Target sequence, a bacterial dUTP diphosphatase: MNDPIRITVEEPWLVPARQYPGDAGADLKAKEIAFIEPGECEVVGTGVAIAIPYGYAGLVFPRSGLATKEGLRLANCVGVIDHQYRDEIKVPLYNDSGQTRAVSRGERVAQLVILPIELPEFPVVDSLPPTDRGKGGFGSTGV

Starting sequence, a 63-residue minibinder: GKIVMDEDLAVERVDEKIGYASEEEVKNAIEEFARKLGDYDLYIDPEDDFDITVNFLIKLMGR

The two are predicted to dock like this:
């Protein structure tokens, strides 16, 4: 999809940006400072809301520097922003270090990736069709 | 690490929020906060982030 996706921002400096052209992730920034004590989670606001088009999802991924150097992780591992979600994108940061950590105002705390998704129905069946791999050990020669 | 903030203003704001706090209590909380940050340094602007920082100091004070 190449059509622009509409956003609102609480401040102009909160606009998500890709560091290099063609990067998958657009940086999300903390709108205000947060202090996260060891073993606690703080939900950090980004000041961004987004109108994801139908058939797409926004995925909120961690930034490696926060995890490897600061011990800050996303509590939900990956955030999923659905087509109908219009509230502020929030980043739940968990502190897995032994020290209090700060996320500064304007610091990049996550990255947003827009991906096409499939929306299939999930009919329930009694059994699944066999495959060579899935059923190969039960009555095949394996040659 | 080091915290650079207006300590007199911090005392005023803590007092406004919880009714009373001594200058010594607030300064001790700032020192405790600096220790908890390890090697991380902070500058806290009186215009930005100050109220959030004051709330965290009150939490450290156990009040």
């Amino acid at each position: 999809m190449n059509d622009p996706i509409r956003i609102t921002v609480e401040e102009p400096w909160l606009v998500p940006a890709r560091q290099y052209p063609g990067d998958a992730g657009a940086d999300l920034k903390a709108k205000e400072i947060a202090f996260i004590e060891p073993g606690e989670c703080e939900v950090v606001g980004t000041g961004v809301a987004i109108a994801i088009p139908y058939g797409y999802a926004g995925l909120v991924f961690p930034r490696s520097g926060l995890a490897t150097k600061e011990g800050l992780r996303l509590a939900n591992c990956v955030g999923v922003i659905d087509h109908q979600y219009r509230d502020e994108i929030k980043v739940p940061l968990y502190n897995d270090s032994g020290q209090t950590r700060a996320v500064s105002r304007g610091e990049r705390v996550a990255q947003l990736v827009i991906l096409p998704i499939e929306l299939p129905e999930f009919p329930v069946v009694d059994s699944l069709p066999p495959t060579d791999r899935g059923k190969g050990g039960f009555g095949s020669t394996g040659v | 690490g080091k915290i650079v903030m207006d300590e007199d203003l911090a005392v005023e704001r803590v007092d406004e929020k919880i009714g009373y706090a001594s200058e010594e209590e607030v300064k001790n909380a700032i020192e405790e906060f600096a220790r908890k940050l390890g090697d991380y340094d902070l500058y806290i602007d009186p215009e930005d982030d100050f109220d959030i920082t004051v709330n965290f100091l009150i939490k450290l004070m156990g009040r």

The target site centres on Phe35, a strand residue that forms a hydrophobic patch with Ile33. Around it lie the acidic Glu32, Glu37 and Glu40 and a stretch of loop and strand from Gln99 to Arg105. All structures and binding effects here are computed, not measured. Each design mutates the incumbent, the best binder so far, and is compared with it.

## Design 1

Q: What does Lys36His, in helix 2, do?

A: Computed binding goes down. Lys36 makes a salt bridge with target Glu37 and a backbone hydrogen bond with target Thr100. Shorter, mostly neutral histidine probably cannot keep the bridge, though the variant has no reliable placement.

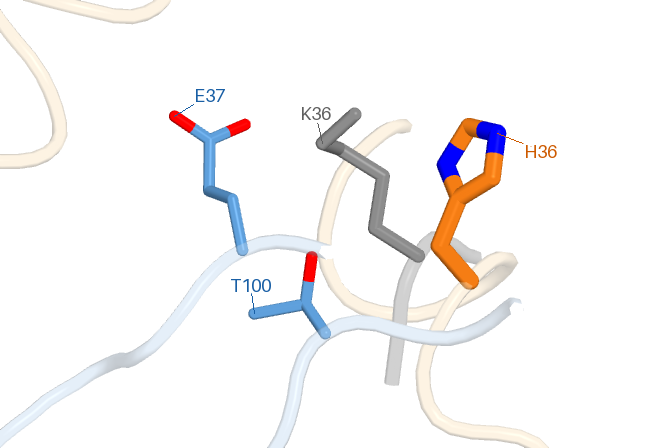
Lys36His is overlaid on the earlier pose near target Glu37 and Thr100, with the old side chain gray, the new orange and target residues blue. These views use one predicted model apiece and draw its polar contacts as dashes; the discussion ignores those that don't recur across predictions.

## Design 2

Q: How does Leu37Lys/Phe56Ala, spanning helices 2 and 3, fare?

A: It comes out far behind in the prediction. Leu37 rests against target Thr100, and Phe56 against target Phe35 and Glu37. Both mutations plausibly remove packing, but the new arrangement is uncertain and their effects cannot be separated.

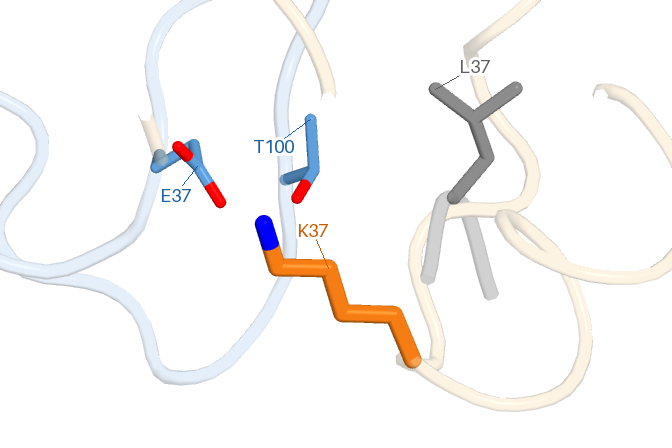
Leu37Lys is overlaid on the earlier pose near target Glu37 and Thr100.

## Design 3

Q: What follows from Phe56Leu, in helix 3?

A: Computed binding goes down sharply, and no dependable pose emerges. Leucine is still hydrophobic, so covering target Phe35 and Glu37 seems to require the ring's size or flat shape.

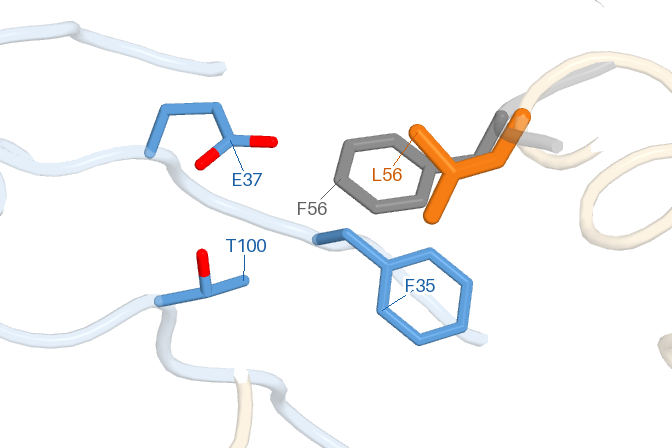
Phe56Leu appears with target Phe35, Glu37 and Thr100.

## Design 4

Q: What is the effect of Thr53Asn, in helix 3?

A: It is predicted to be very damaging. Thr53 lies against target Phe35. Asparagine's position is unresolved, but its polar amide probably suits that ring less than threonine's methyl group does.

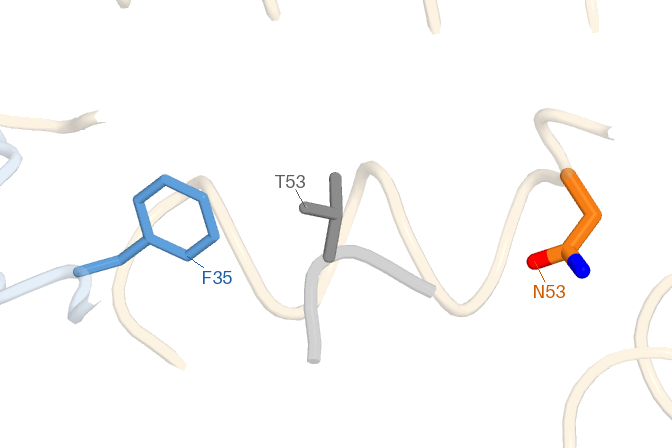
Thr53Asn is overlaid on the earlier pose near target Phe35.

## Design 5

Q: How does Phe33Trp, in helix 2, compare?

A: The prediction puts it far behind. Binder Phe33 meets target Phe35, and the larger indole may not fit there, although no trustworthy pose is available to check.

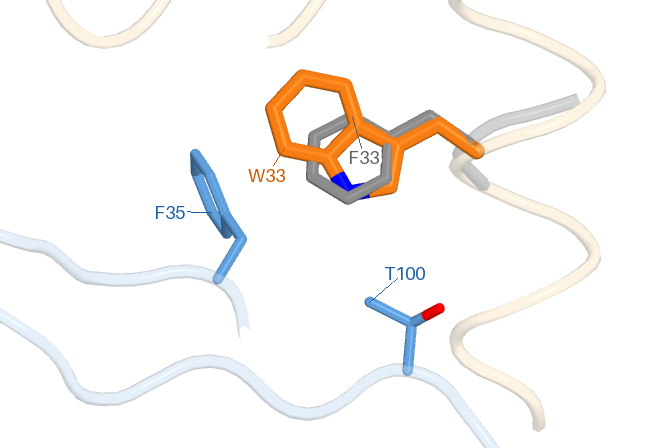
Phe33Trp is overlaid on the earlier pose near target Phe35 and Thr100.

## Design 6

Q: What does the loop mutation Pro46His do?

A: Computed binding goes up, making this the incumbent. Proline has no lasting target contact, whereas histidine packs against target Arg105 and hydrogen-bonds to it, plausibly anchoring the loop. Binder Asp49 gains a salt bridge with the same arginine, while binder Asp48 now sits near the like-charged target Glu32.

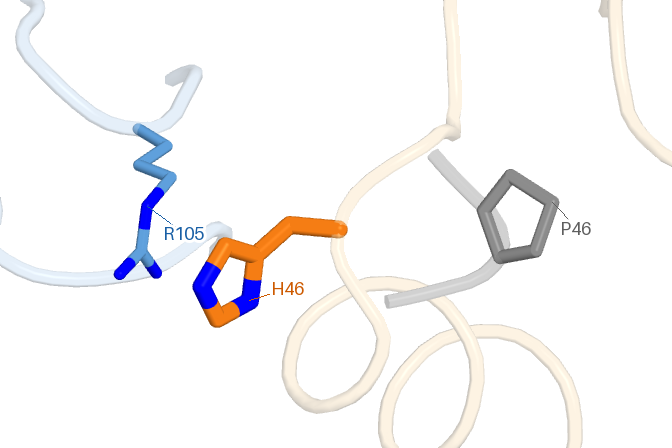
Pro46His appears with target Arg105, the old binder overlaid on the new pose.

## Design 7

Q: What happens when Asp48Arg reverses a charge in helix 3?

A: It is predicted to be tolerated, with no clear gain, and is not kept. Arginine replaces the like-charge pairing at target Glu32 with packing and a salt bridge. However, binder Asp49 loses its bridge to target Arg105, which may cancel the benefit.

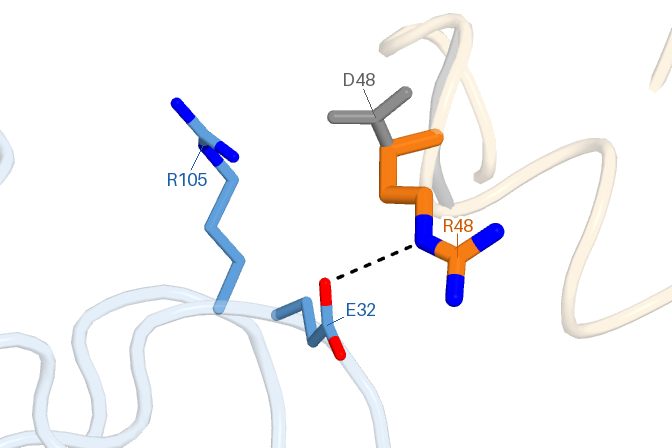
Asp48Arg is shown with target Glu32 and Arg105.

## Design 8

Q: How does Tyr40Glu, in a binder loop, fare?

A: It comes out ahead in the prediction and joins His46 in the incumbent. Tyrosine's packing on target Ala102 and hydrogen bond to target Ser104 disappear, and the glutamate lies near target Glu70, none of which explains a gain. The benefit may be indirect: binder Leu37 adds a backbone hydrogen bond to target Gln99, and binder Leu42 now reaches target Ala102.

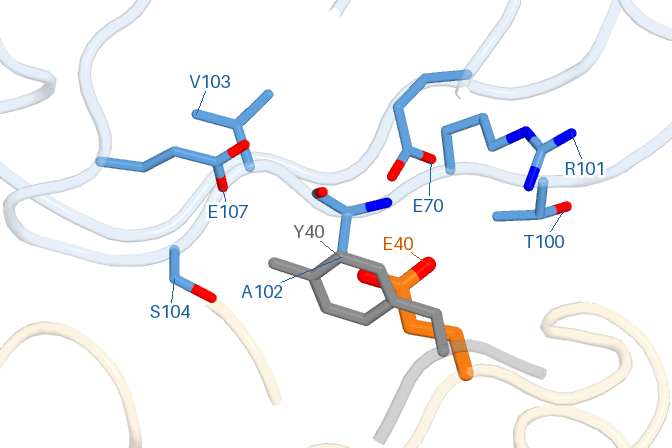
Tyr40Glu is shown among target residues including Glu70, Ala102 and Ser104.

## Design 9

Q: What does Asp48Glu, in helix 3, change?

A: Computed binding goes down. Aspartate sits near target Glu32; the longer glutamate only grazes that residue and target Arg105. Binder His46 also loses its hydrogen bond to Arg105, a likely source of the decline.

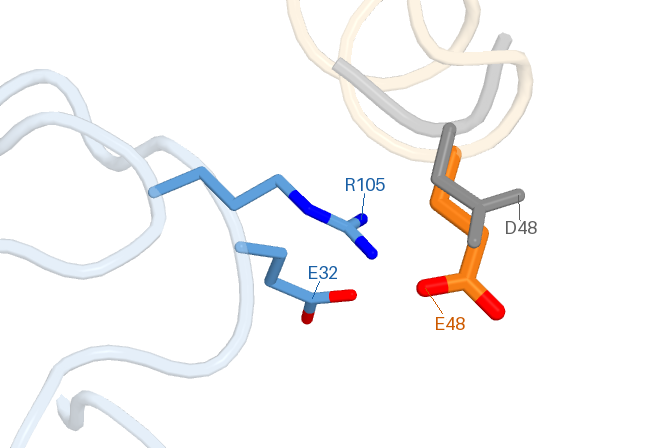
Asp48Glu appears with target Glu32 and Arg105.

## Design 10

Q: How does Leu42Met, in strand 2, compare?

A: It is predicted to be damaging. Leucine touches target Ile33, Phe35 and Ala102, while methionine keeps Ile33 and Ala102 but misses Phe35. A branched side chain seems to fill this space better.

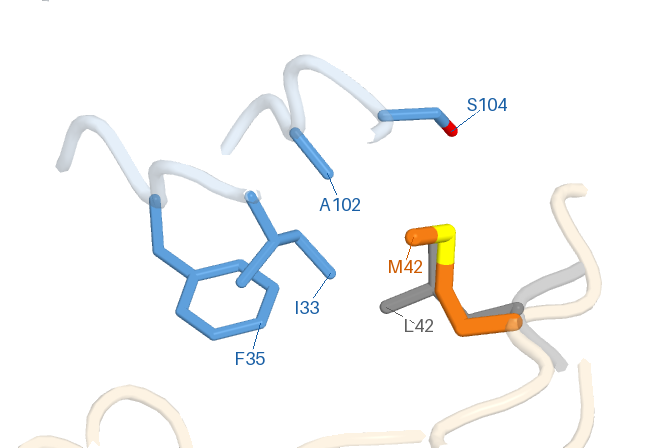
Leu42Met is shown with target Ile33, Phe35, Ala102 and Ser104.

## Design 11

Q: What follows from the loop mutation His46Asp?

A: The design falls behind in the prediction. Aspartate still lies against target Arg105 and replaces histidine's hydrogen bond with a salt bridge. That looks favorable, so the contacts do not explain the loss.

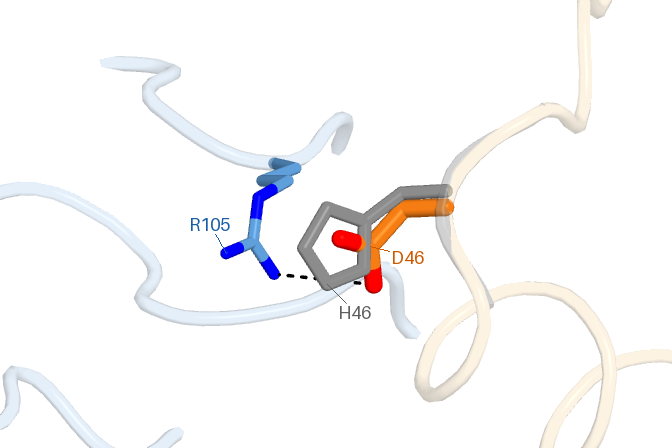
His46Asp appears beside target Arg105.

## Design 12

Q: What is the effect of Phe33Ser/His46Asn, in helix 2 and a loop?

A: Computed binding goes down steeply. Serine gives up the contact with target Phe35, and asparagine only brushes target Arg105. Binder Asp49 and Lys59 lose their salt bridges to target Arg105 and Glu37 respectively, although binder Leu37 gains contact with Phe35. Either mutation, or both, could be responsible.

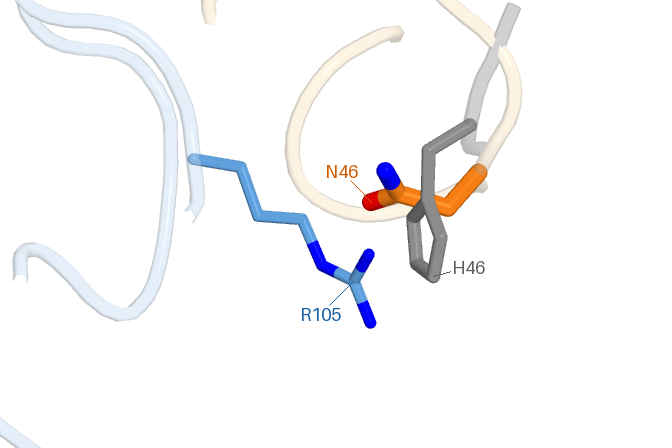
His46Asn is shown beside target Arg105.

## Design 13

Q: How does the loop pair Glu40Val/His46Asp fare?

A: It comes out behind in the prediction. Valine removes the like charge near target Glu70 but makes no stable contact, aspartate again bridges to target Arg105, and binder Lys36 gains a backbone hydrogen bond to target Gln99. His46Asp alone already lowers computed binding, so valine's own effect is unclear.

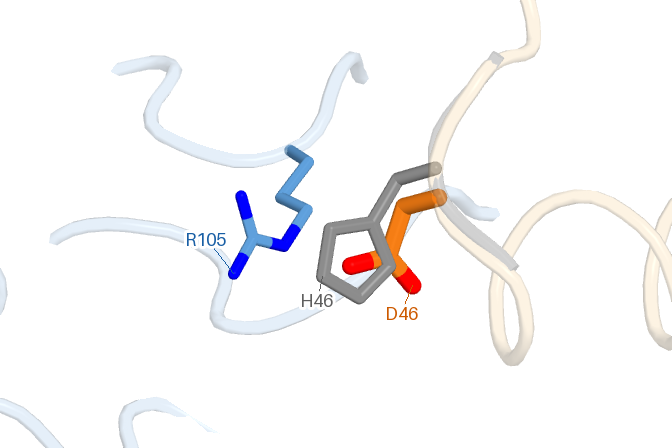
His46Asp, from this pair, appears with target Arg105.

## Design 14

Q: What does Ile52Ser, in helix 3, do?

A: It is predicted to be severely damaging. Isoleucine spans target Glu32, Ile33 and Phe35, which small, polar serine scarcely reaches. Binder Leu37 also loses contact with target Thr100, and binder Asp49 its bridge to target Arg105, suggesting that Ile52 seats the wider interface.

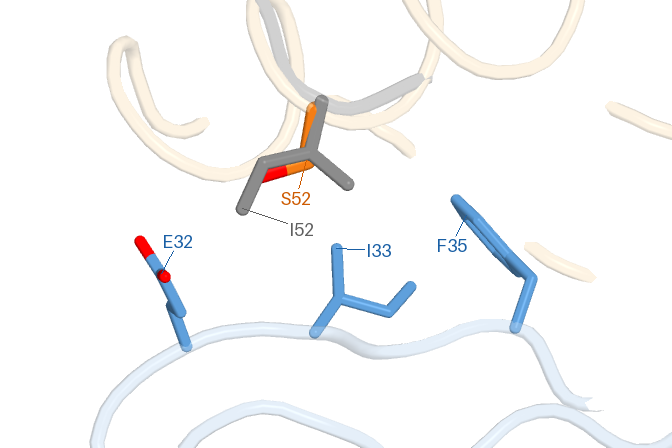
Ile52Ser is shown with target Glu32, Ile33 and Phe35.

## Design 15

Q: How does Asp15Glu, in helix 1, compare?

A: Computed binding is essentially unchanged, and the incumbent stays. Neither residue steadily contacts the target and the charge is conserved, which probably explains the indifference.

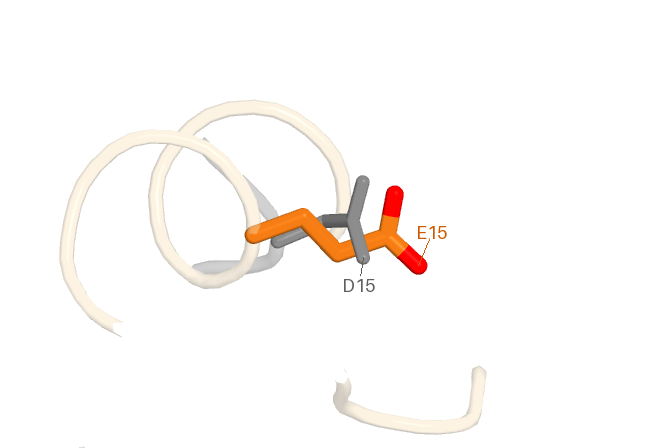
Asp15Glu is shown with no target residue near enough to draw.

## Design 16

Q: What follows from Lys59Thr, in helix 3?

A: Computed binding goes down. Lysine forms salt bridges with the target's Glu37 and Glu40, whereas short, neutral threonine holds no contact. This acidic pair appears to favor a long, positive partner.

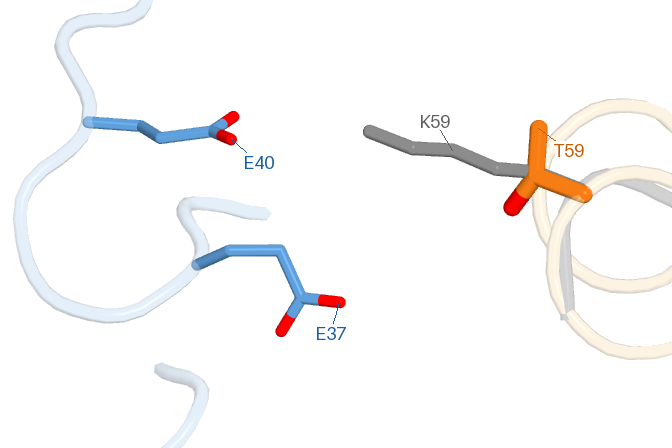
Lys59Thr appears with the target's Glu37 and Glu40.

## Design 17

Q: How does Phe33Leu/Asp48Arg, spanning helices 2 and 3, fare?

A: The pair is predicted to be advantageous, and both mutations are kept. Leucine preserves the packing against target Phe35, arginine replaces the like-charge pairing at target Glu32 with packing and a salt bridge, and binder Leu37 gains contact with target Arg101. Asp48Arg alone makes little difference in design 7, but that binder still has Tyr40, and Phe33Leu is never tested alone, so neither can take sole credit.

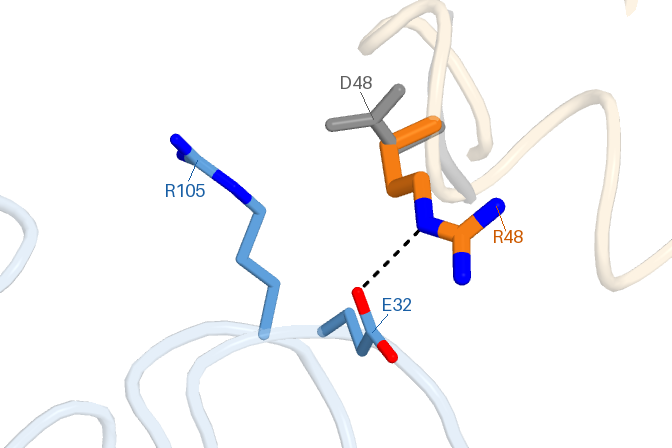
Asp48Arg, from this pair, is shown with target Glu32 and Arg105.

## The resulting binder

The best design carries Phe33Leu/Tyr40Glu/Pro46His/Asp48Arg. It comes out far ahead of the start in the prediction, with a confidently modelled interface.

Its sequence: GKIVMDEDLAVERVDEKIGYASEEEVKNAIEELARKLGDEDLYIDHERDFDITVNFLIKLMGR

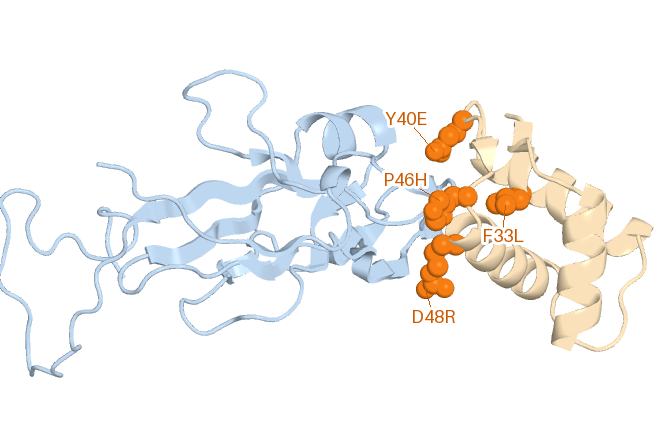
The whole complex shows the target in pale blue and the binder in pale orange, with side chains that differ from the start as orange spheres.

## What the target wants

The predictions favor a closely fitted hydrophobic cluster around target Phe35, built from binder Leu33, Leu42, Ile52, Thr53 and Phe56. Shape appears to matter: position 33 accepts leucine or phenylalanine, 56 prefers phenylalanine to leucine, and 42 prefers leucine to methionine.

Around this core, they favor binder Lys59 facing the target's Glu37 and Glu40, and histidine at 46 against target Arg105. In the best model, binder Arg48 pairs with target Glu32, binder Leu37 lies along target Gln99 to Arg101, and binder Asp49 and Glu40 hydrogen-bond to the target backbone at Ile33 and Ala102 respectively.

The predictions disfavor small or more polar replacements in the cluster, tryptophan at 33, histidine at 36, aspartate at 46, glutamate at 48 and threonine at 59. A new salt bridge does not by itself ensure better computed binding, so it should be weighed against the contacts it displaces.